Designing a minibinder against a Leptospira DUF1564 family protein

The target is a DUF1564 family protein from Leptospira, possibly a single domain of it: MEEKFVQYLIRKKVLRRIDLRVSSDLSLLWDFAVRKTGDPKFLYSHLLQSYRIRKVGGRLSQWEFRKFARNDSRKRICVDFRDYWESACLAYGHGTSVSGFMNALLELEKDRLSRPSALFGLDRVA

The starting binder is: QRYKVSPEVALKIGDEVFEKFIKFIKKNGNFDEKTWEKIIKELEKLLKELMKKAAEKREREAA

Computed backbone of the complex, before any changes:
Amino acid sequence: MEEKFVQYLIRKKVLRRIDLRVSSDLSLLWDFAVRKTGDPKFLYSHLLQSYRIRKVGGRLSQWEFRKFARNDSRKRICVDFRDYWESACLAYGHGTSVSGFMNALLELEKDRLSRPSALFGLDRVA
Amino acid sequence: QRYKVSPEVALKIGDEVFEKFIKFIKKNGNFDEKTWEKIIKELEKLLKELMKKAAEKREREAA
């Protein structure tokens, strides 16, 4: 069996398709940041790295996590399964959904993600 | 529902469940999409249960 074919099958199974809810006031920021990274999975990874780098766990313990209405955005994305799993662990640890958790991180990163050059460094960090 | 466990504890629990998942995938190889989805949902259910138990233990010890 070709090693590249086996690696392809493993890689295909290590991605997770998710429905990420994004609050209507953050949806354009999400789209802008995705455009800069080229792929939603890179933005997703950046947000998780920001959790550790900026040590926001204490801020999130008192956070009012968002609830999502029918008219809030639904982003159908594929992400690295390890990133999904980490986000699920942290979200559940904070008592919120994955979408609530990721919206909190997006909100905390809003100013940095709004700048034209802020996301060029994501390729170098990955 | 509020689980309220420390990030360190939450990630440790997640690592333990994730390691079992990786071993299971390596051992069993190929799954169809329906079976794959079922397995992931069961792992998510287990993760939530363990987070809830950890939060309850923390509250008992704080009392």
């Amino acid at each position: 069996m070709e090693e590249k074919f086996v690696q392809y099958l493993i890689r295909k199974k290590v991605l997770r398709r998710i429905d990420l809810r994004v609050s209507s006031d953050l949806s354009l920021l999400w789209d802008f940041a995705v455009r800069k990274t080229g792929d939603p999975k890179f933005l997703y990874s950046h947000l998780l790295q920001s959790y550790r780098i900026r040590k926001v766990g204490g801020r999130l313990s008192q956070w009012e996590f968002r609830k999502f209405a029918r008219n809030d955005s639904r982003k159908r994305i594929c992400v690295d399964f390890r990133d999904y799993w980490e986000s699920a662990c942290l979200a559940y640890g904070h008592g919120t959904s994955v979408s609530g958790f990721m919206n909190a991180l997006l909100e905390l990163e809003k100013d940095r993600l709004s700048r034209p050059s802020a996301l060029f460094g994501l390729d170098r960090v990955a | 529902q509020r689980y309220k466990v420390s990030p360190e504890v939450a990630l440790k629990i997640g690592d333990e469940v994730f390691e079992k998942f990786i071993k299971f995938i390596k051992k069993n190889g190929n799954f169809d999409e329906k079976t794959w989805e079922k397995i992931i949902k069961e792992l998510e259910k287990l993760l939530k249960e363990l987070m809830k138990k950890a939060a309850e233990k923390r509250e008992r010890e704080a009392a």

Every structure and outcome here is a computer prediction, not a laboratory measurement.

Does the first trial, K4A/V5S/P7L, carry a predicted binding penalty? Yes, a large one. In the parent, the best design so far, binder K4 and V5 hydrogen-bond to the target's backbone at S61 and G93, while P7 rests on target Y51. The variant has no reliable pose, so perhaps this N-terminal stretch helps hold the binder in place.

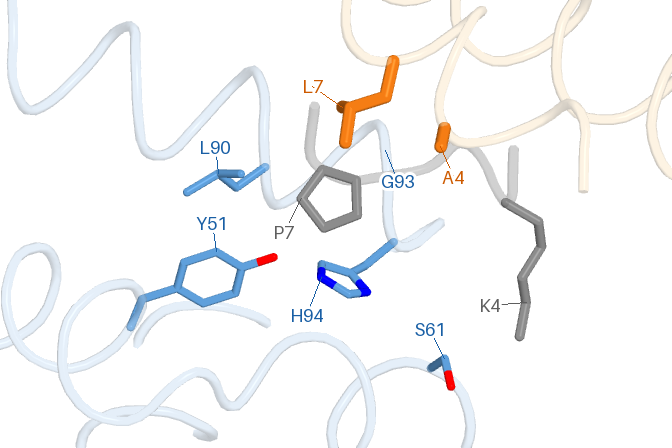
P7L and K4A on the parent's pose near target Y51 and S61, with old side chains gray, new ones orange and target residues blue. In every panel, a dashed line is a polar contact in that particular model; the text follows the consensus of the predictions, so the two can differ.

Is predicted binding preserved in the V5E/L11D variant? No, it is greatly reduced. Binder V5 lies against target G93, and L11, in the first helix, against target L90. The model cannot place the variant with confidence, plausibly because two nonpolar contacts have become acids.

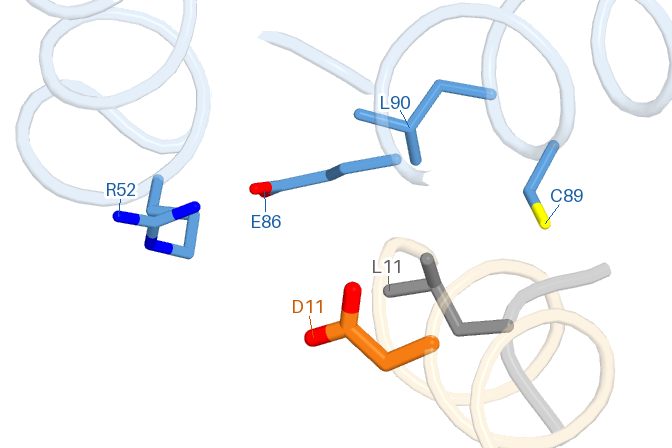
L11D beside target E86 and L90.

Would swapping the parent for A10G/L43Q/K48D improve our modelled hit? No, it is a major setback, with no dependable pose. Binder A10 only grazes the target, but L43 and K48, in the second helix, lean on target W85 and Y92. Glycine may loosen the first helix, and the other edits may cover those rings less well.

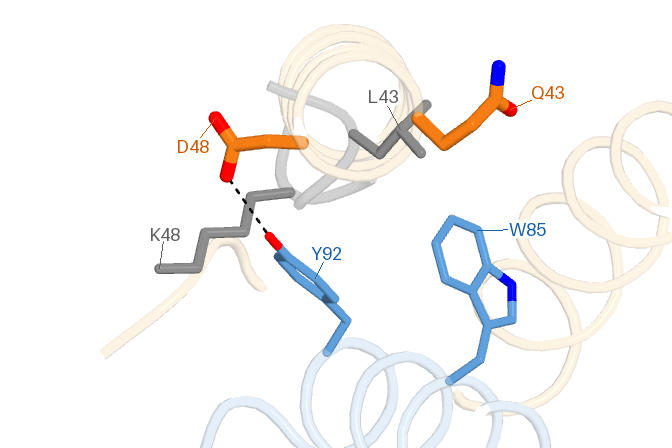
L43Q and K48D beside target W85 and Y92.

Does F18Y/I40T compromise predicted binding? Yes, it does. Binder Y18 keeps phenylalanine's contacts with target F81 and W85 but loses R82. Binder T40 still touches target F81, and hydrogen-bonds to target R16 where isoleucine packed against it. A new hydrogen bond need not mean a better interface.

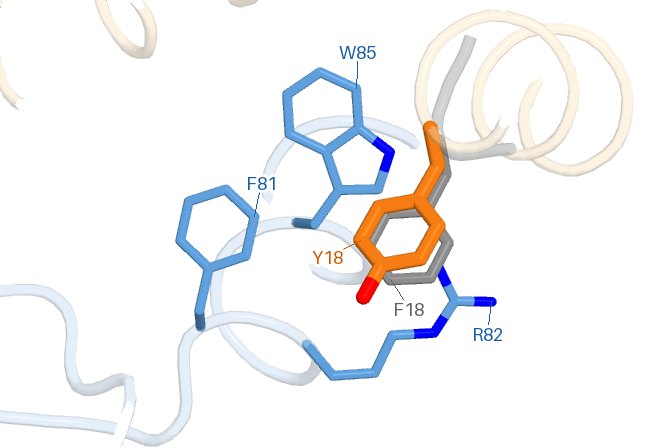
F18Y among target F81, R82 and W85.

What does F18Y/M51L do to computed binding? Very little, so the parent stays. This time binder Y18 keeps target F81, R82 and W85, while L51 keeps target Y92 and gives up methionine's contact with C89. Tyrosine seems acceptable, which casts suspicion on I40T in the previous trial.

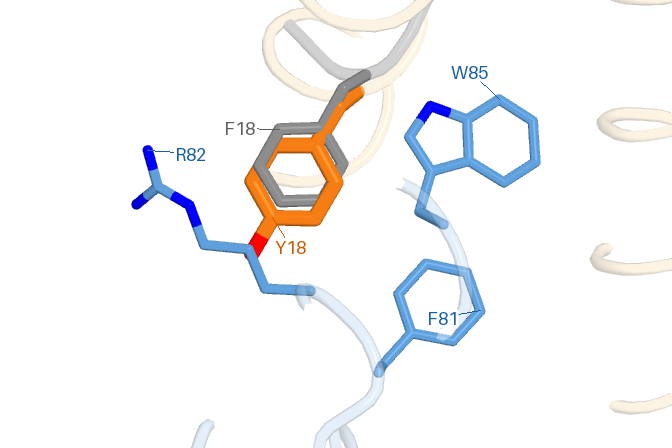
F18Y with target F81, R82 and W85.

Is A10R/E33R/L47Y expected to keep, gain or lose binding? It is likely to lose a great deal. Binder A10 and E33 hardly reach the target, whereas L47 nestles among target W85, A88, C89 and Y92. Tyrosine may be too bulky there, or arginine at position 10, but no trustworthy pose emerges to tell us.

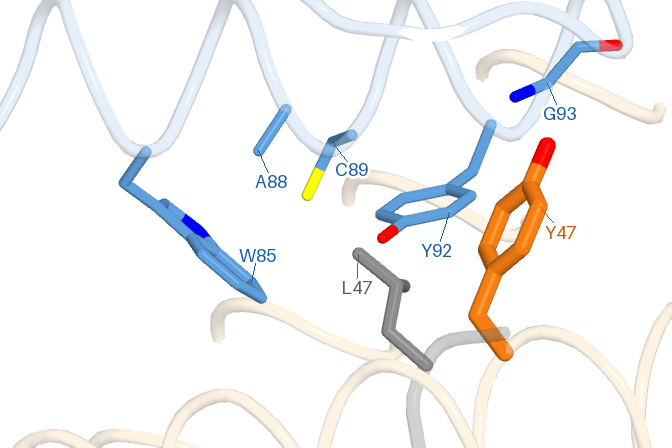
L47Y among target W85, A88, C89 and Y92.

Is there a predicted penalty from G14S/L43K/M51D? Yes, a heavy one, and the binder's placement becomes uncertain. In the parent, G14 makes a backbone hydrogen bond to target W85, L43 touches the same residue, and M51 covers target C89 and Y92. Putting charges on these largely nonpolar surfaces is a plausible cause.

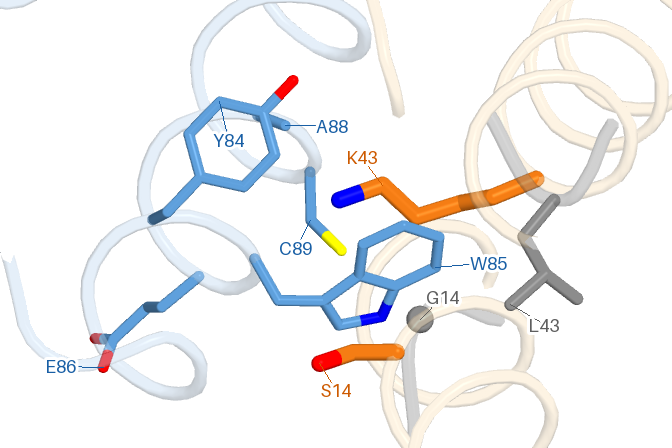
G14S and L43K on the parent's pose near target W85 and E86.

Does modelled binding survive G14W/N30R? No, it drops sharply, and no convincing pose remains. Binder N30 sits in a loop without lasting target contact, while G14 lies right against target W85. The largest side chain probably has no room there.

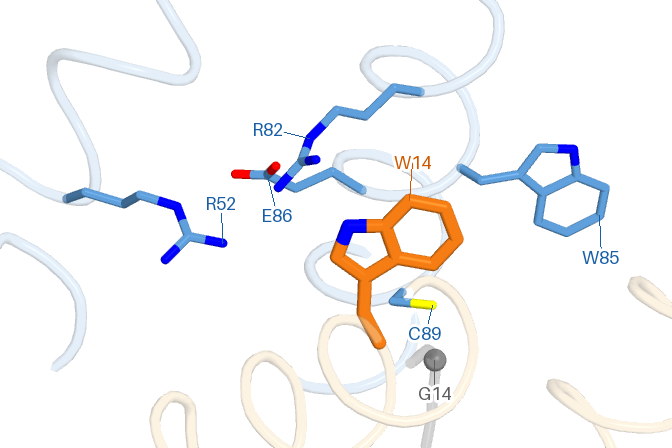
G14W beside target W85, E86 and C89.

Would L11K/G29W/I40V give us a better predicted hit than the parent? No, it is a setback. Binder K11 keeps target L90 and adds E86, loop residue W29 reaches target K12, and V40 retains target R16 and F81. Elsewhere, binder P7 gains target G93 and H94, but V5 loses its backbone bond to G93, and L47 and K48 leave target Y92. Those losses may outweigh the gains.

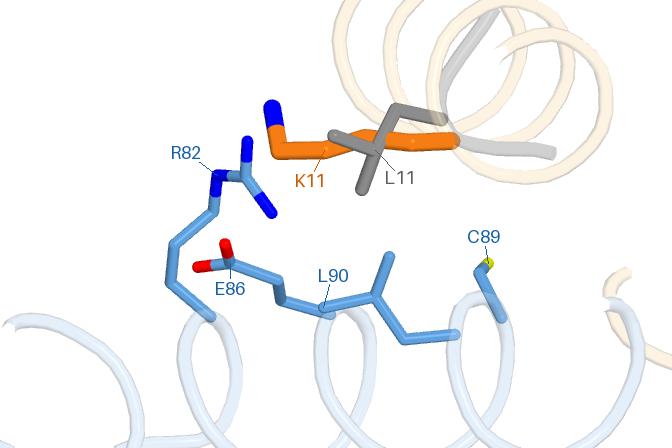
L11K beside target E86 and L90.

Is predicted binding compromised by F18Y/E44D? No, it is strengthened, and this variant becomes the parent. Binder Y18 touches the same target residues as phenylalanine. In the second helix, E44 had a salt bridge to target R16 and both touched and hydrogen-bonded to Y84. The shorter D44 drops the bridge, hydrogen-bonds to target Y84 and Y92, and lies against Y92. That rearrangement may explain the gain, though E44D is never tried alone.

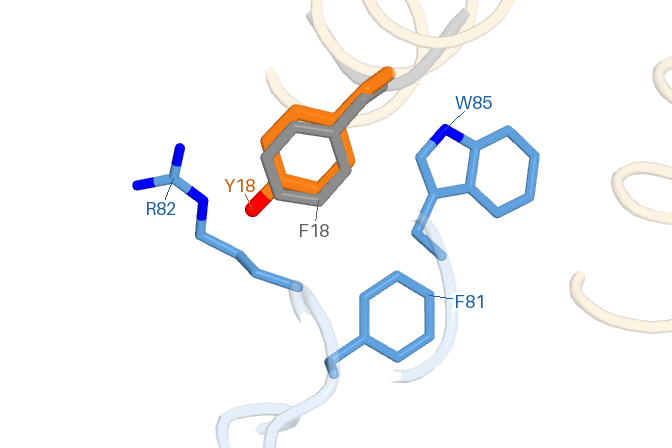
F18Y against target F81, R82 and W85.

How does L11W/G14A/M51L affect computed binding? It improves it greatly, and all three edits are carried forward. Binder W11 trades leucine's contact with target L90 for Y51, R52 and E86, also hydrogen-bonding to E86. Binder A14 replaces glycine's backbone bond with packing against target W85 and E86, and L51 keeps target C89 and Y92. A broad ring and a small, helix-favoring methyl group plausibly fill this surface better.

The pose also shifts. Binder A10 settles on target C89 and L90, and I13 on C89, while V5 loses its backbone bond to target G93, and E37 and I40 leave target R16. The credit belongs to the edits as a set.

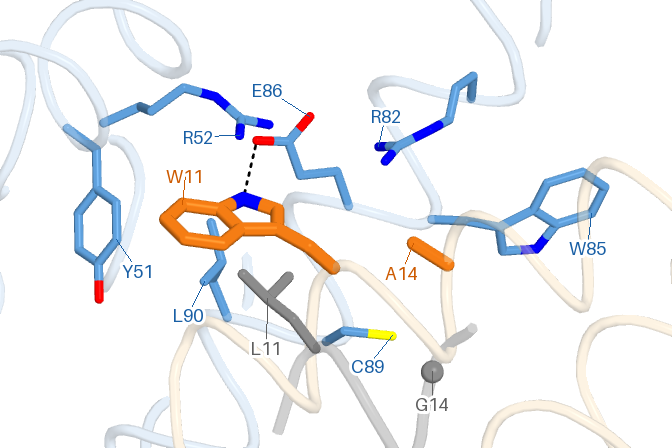
L11W and G14A near target Y51, R52, W85 and E86.

Should we expect Y3T/I25V to keep, gain or lose binding? A large loss is likely, with no reliable pose. Binder Y3, in the N-terminal loop, now rests on target G57 and H94, whereas I25 has no consistent target contact. Threonine probably cannot span the same surface, although I25V could also disturb the binder's fold.

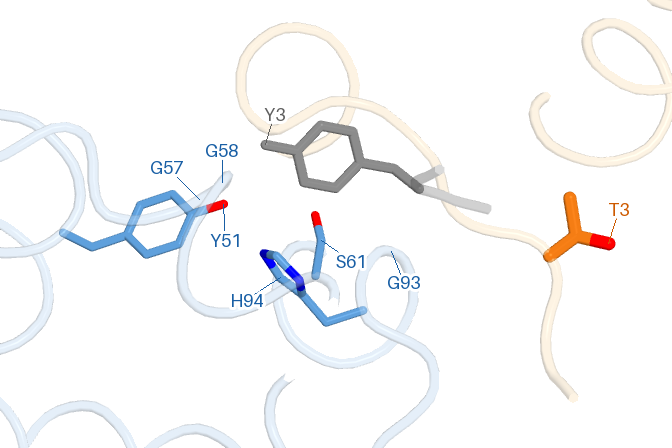
Y3T on the parent's pose near target G57 and H94.

Does V17I/L43S cost any predicted binding? No, and it brings no bonus either, so the parent stays. Both binder positions touch target W85 before and after. Position 43 can therefore take a small polar residue, at least alongside the larger I17, which may compensate.

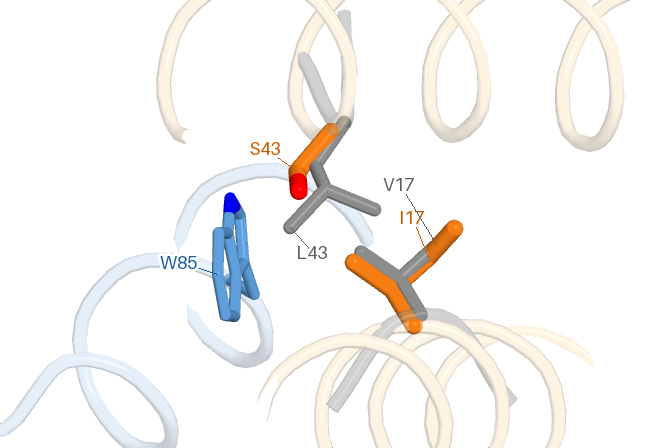
V17I and L43S beside target W85.

Is modelled binding preserved with Y3N/Y18F/F21W? No, it is much reduced, and the pose is in doubt. Binder Y3 again loses the ring that met target G57 and H94, and tryptophan may crowd F21's place against target F81 and W85. Y18F is a weaker suspect, since phenylalanine made the same contacts as tyrosine earlier.

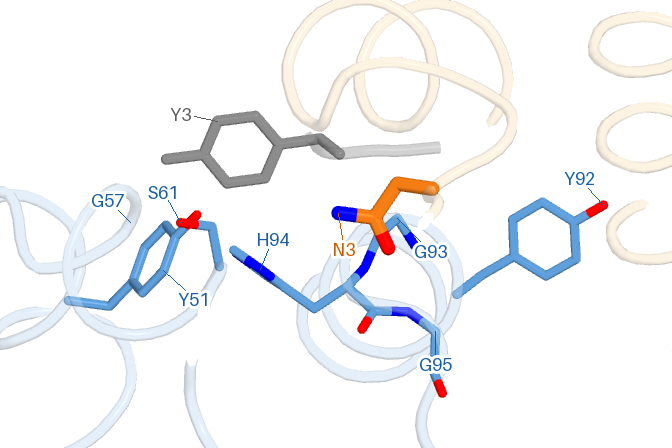
Y3N near target G57 and H94.

Would replacing the parent with P7E/Y18F/K26P improve the predicted hit? No, it is a severe setback that leaves no credible pose. Glutamate replaces the binder proline that rests on target Y51, and position 18 loses its hydroxyl beside target F81, R82 and W85. Binder K26 makes no regular target contact, but proline there could break the first helix.

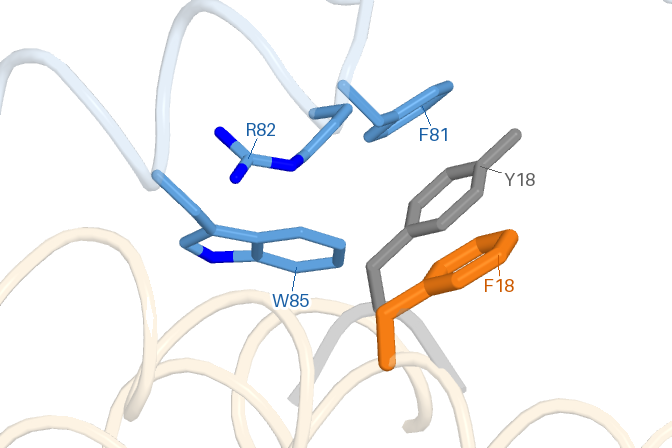
Y18F on the parent's pose near target F81, R82 and W85.

Does W11Y/Y18H weaken computed binding? No, it is essentially intact, and the parent is kept. Binder Y11 holds target R52 and E86 and gains L90, but loses Y51 and the hydrogen bond. Binder H18 keeps target R82 and W85 while losing F81. Both positions seem to accept other aromatic rings.

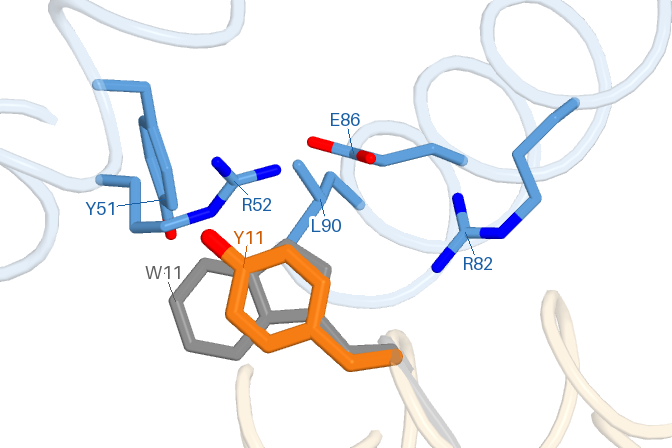
W11Y near target Y51, R52, E86 and L90.

What does F21L/I40V mean for predicted binding? It has about no effect, and neither edit is adopted. Binder L21 still meets target F81 and W85, and V40 still meets F81. Somewhat smaller nonpolar side chains appear sufficient here.

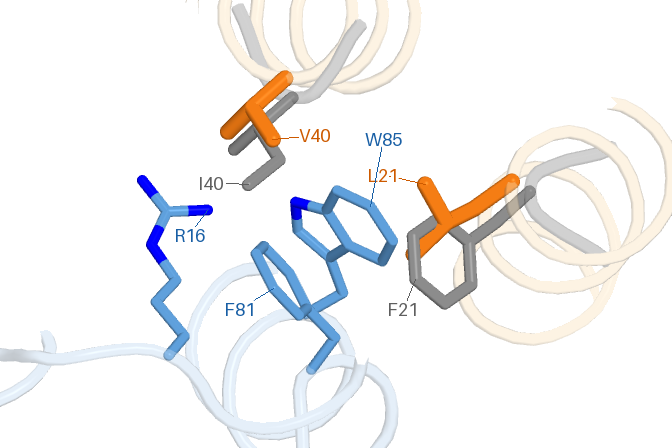
F21L and I40V beside target F81 and W85.

The best design overall carries L11W/G14A/F18Y/E44D/M51L and is predicted to bind far better than the start, with a confidently modelled interface. Its sequence is: QRYKVSPEVAWKIADEVYEKFIKFIKKNGNFDEKTWEKIIKELDKLLKELLKKAAEKREREAA

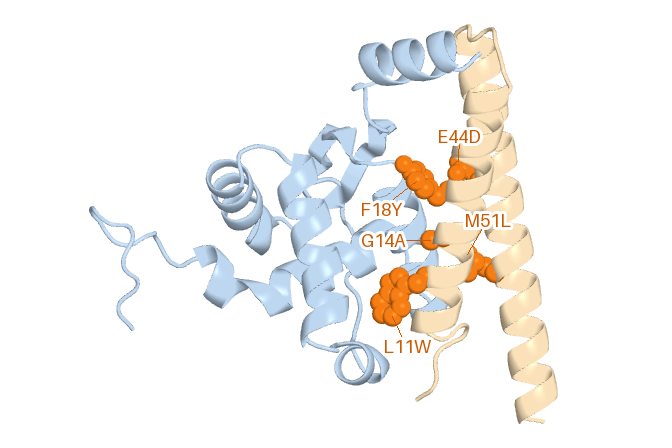
The final complex, with the target pale blue, the binder pale orange and side chains that differ from the start as orange spheres.

The predictions favor a binder that covers the target's helical stretch of F81, W85, C89 and Y92 with mostly nonpolar side chains. Binder positions 17, 18, 21, 43 and 47 surround target W85, and leucine at 51 meets C89 and Y92. Aromatic rings suit binder positions 11 and 18, alanine suits 14, and 21 and 40 accept modestly smaller nonpolar residues. In the final pose, binder D44 forms a salt bridge with target R16 and a hydrogen bond to W85, and D15 pairs with target R82. At the N-terminus, the models favor keeping binder Y3 against target G57 and H94, and P7 against target Y51.

The predictions disfavor losing the ring at binder position 3, adding great bulk at 10, 14 or 47, placing charges at 11, 43 or 51, and putting proline within a helix. Since every trial combines edits, each of these preferences is an inference.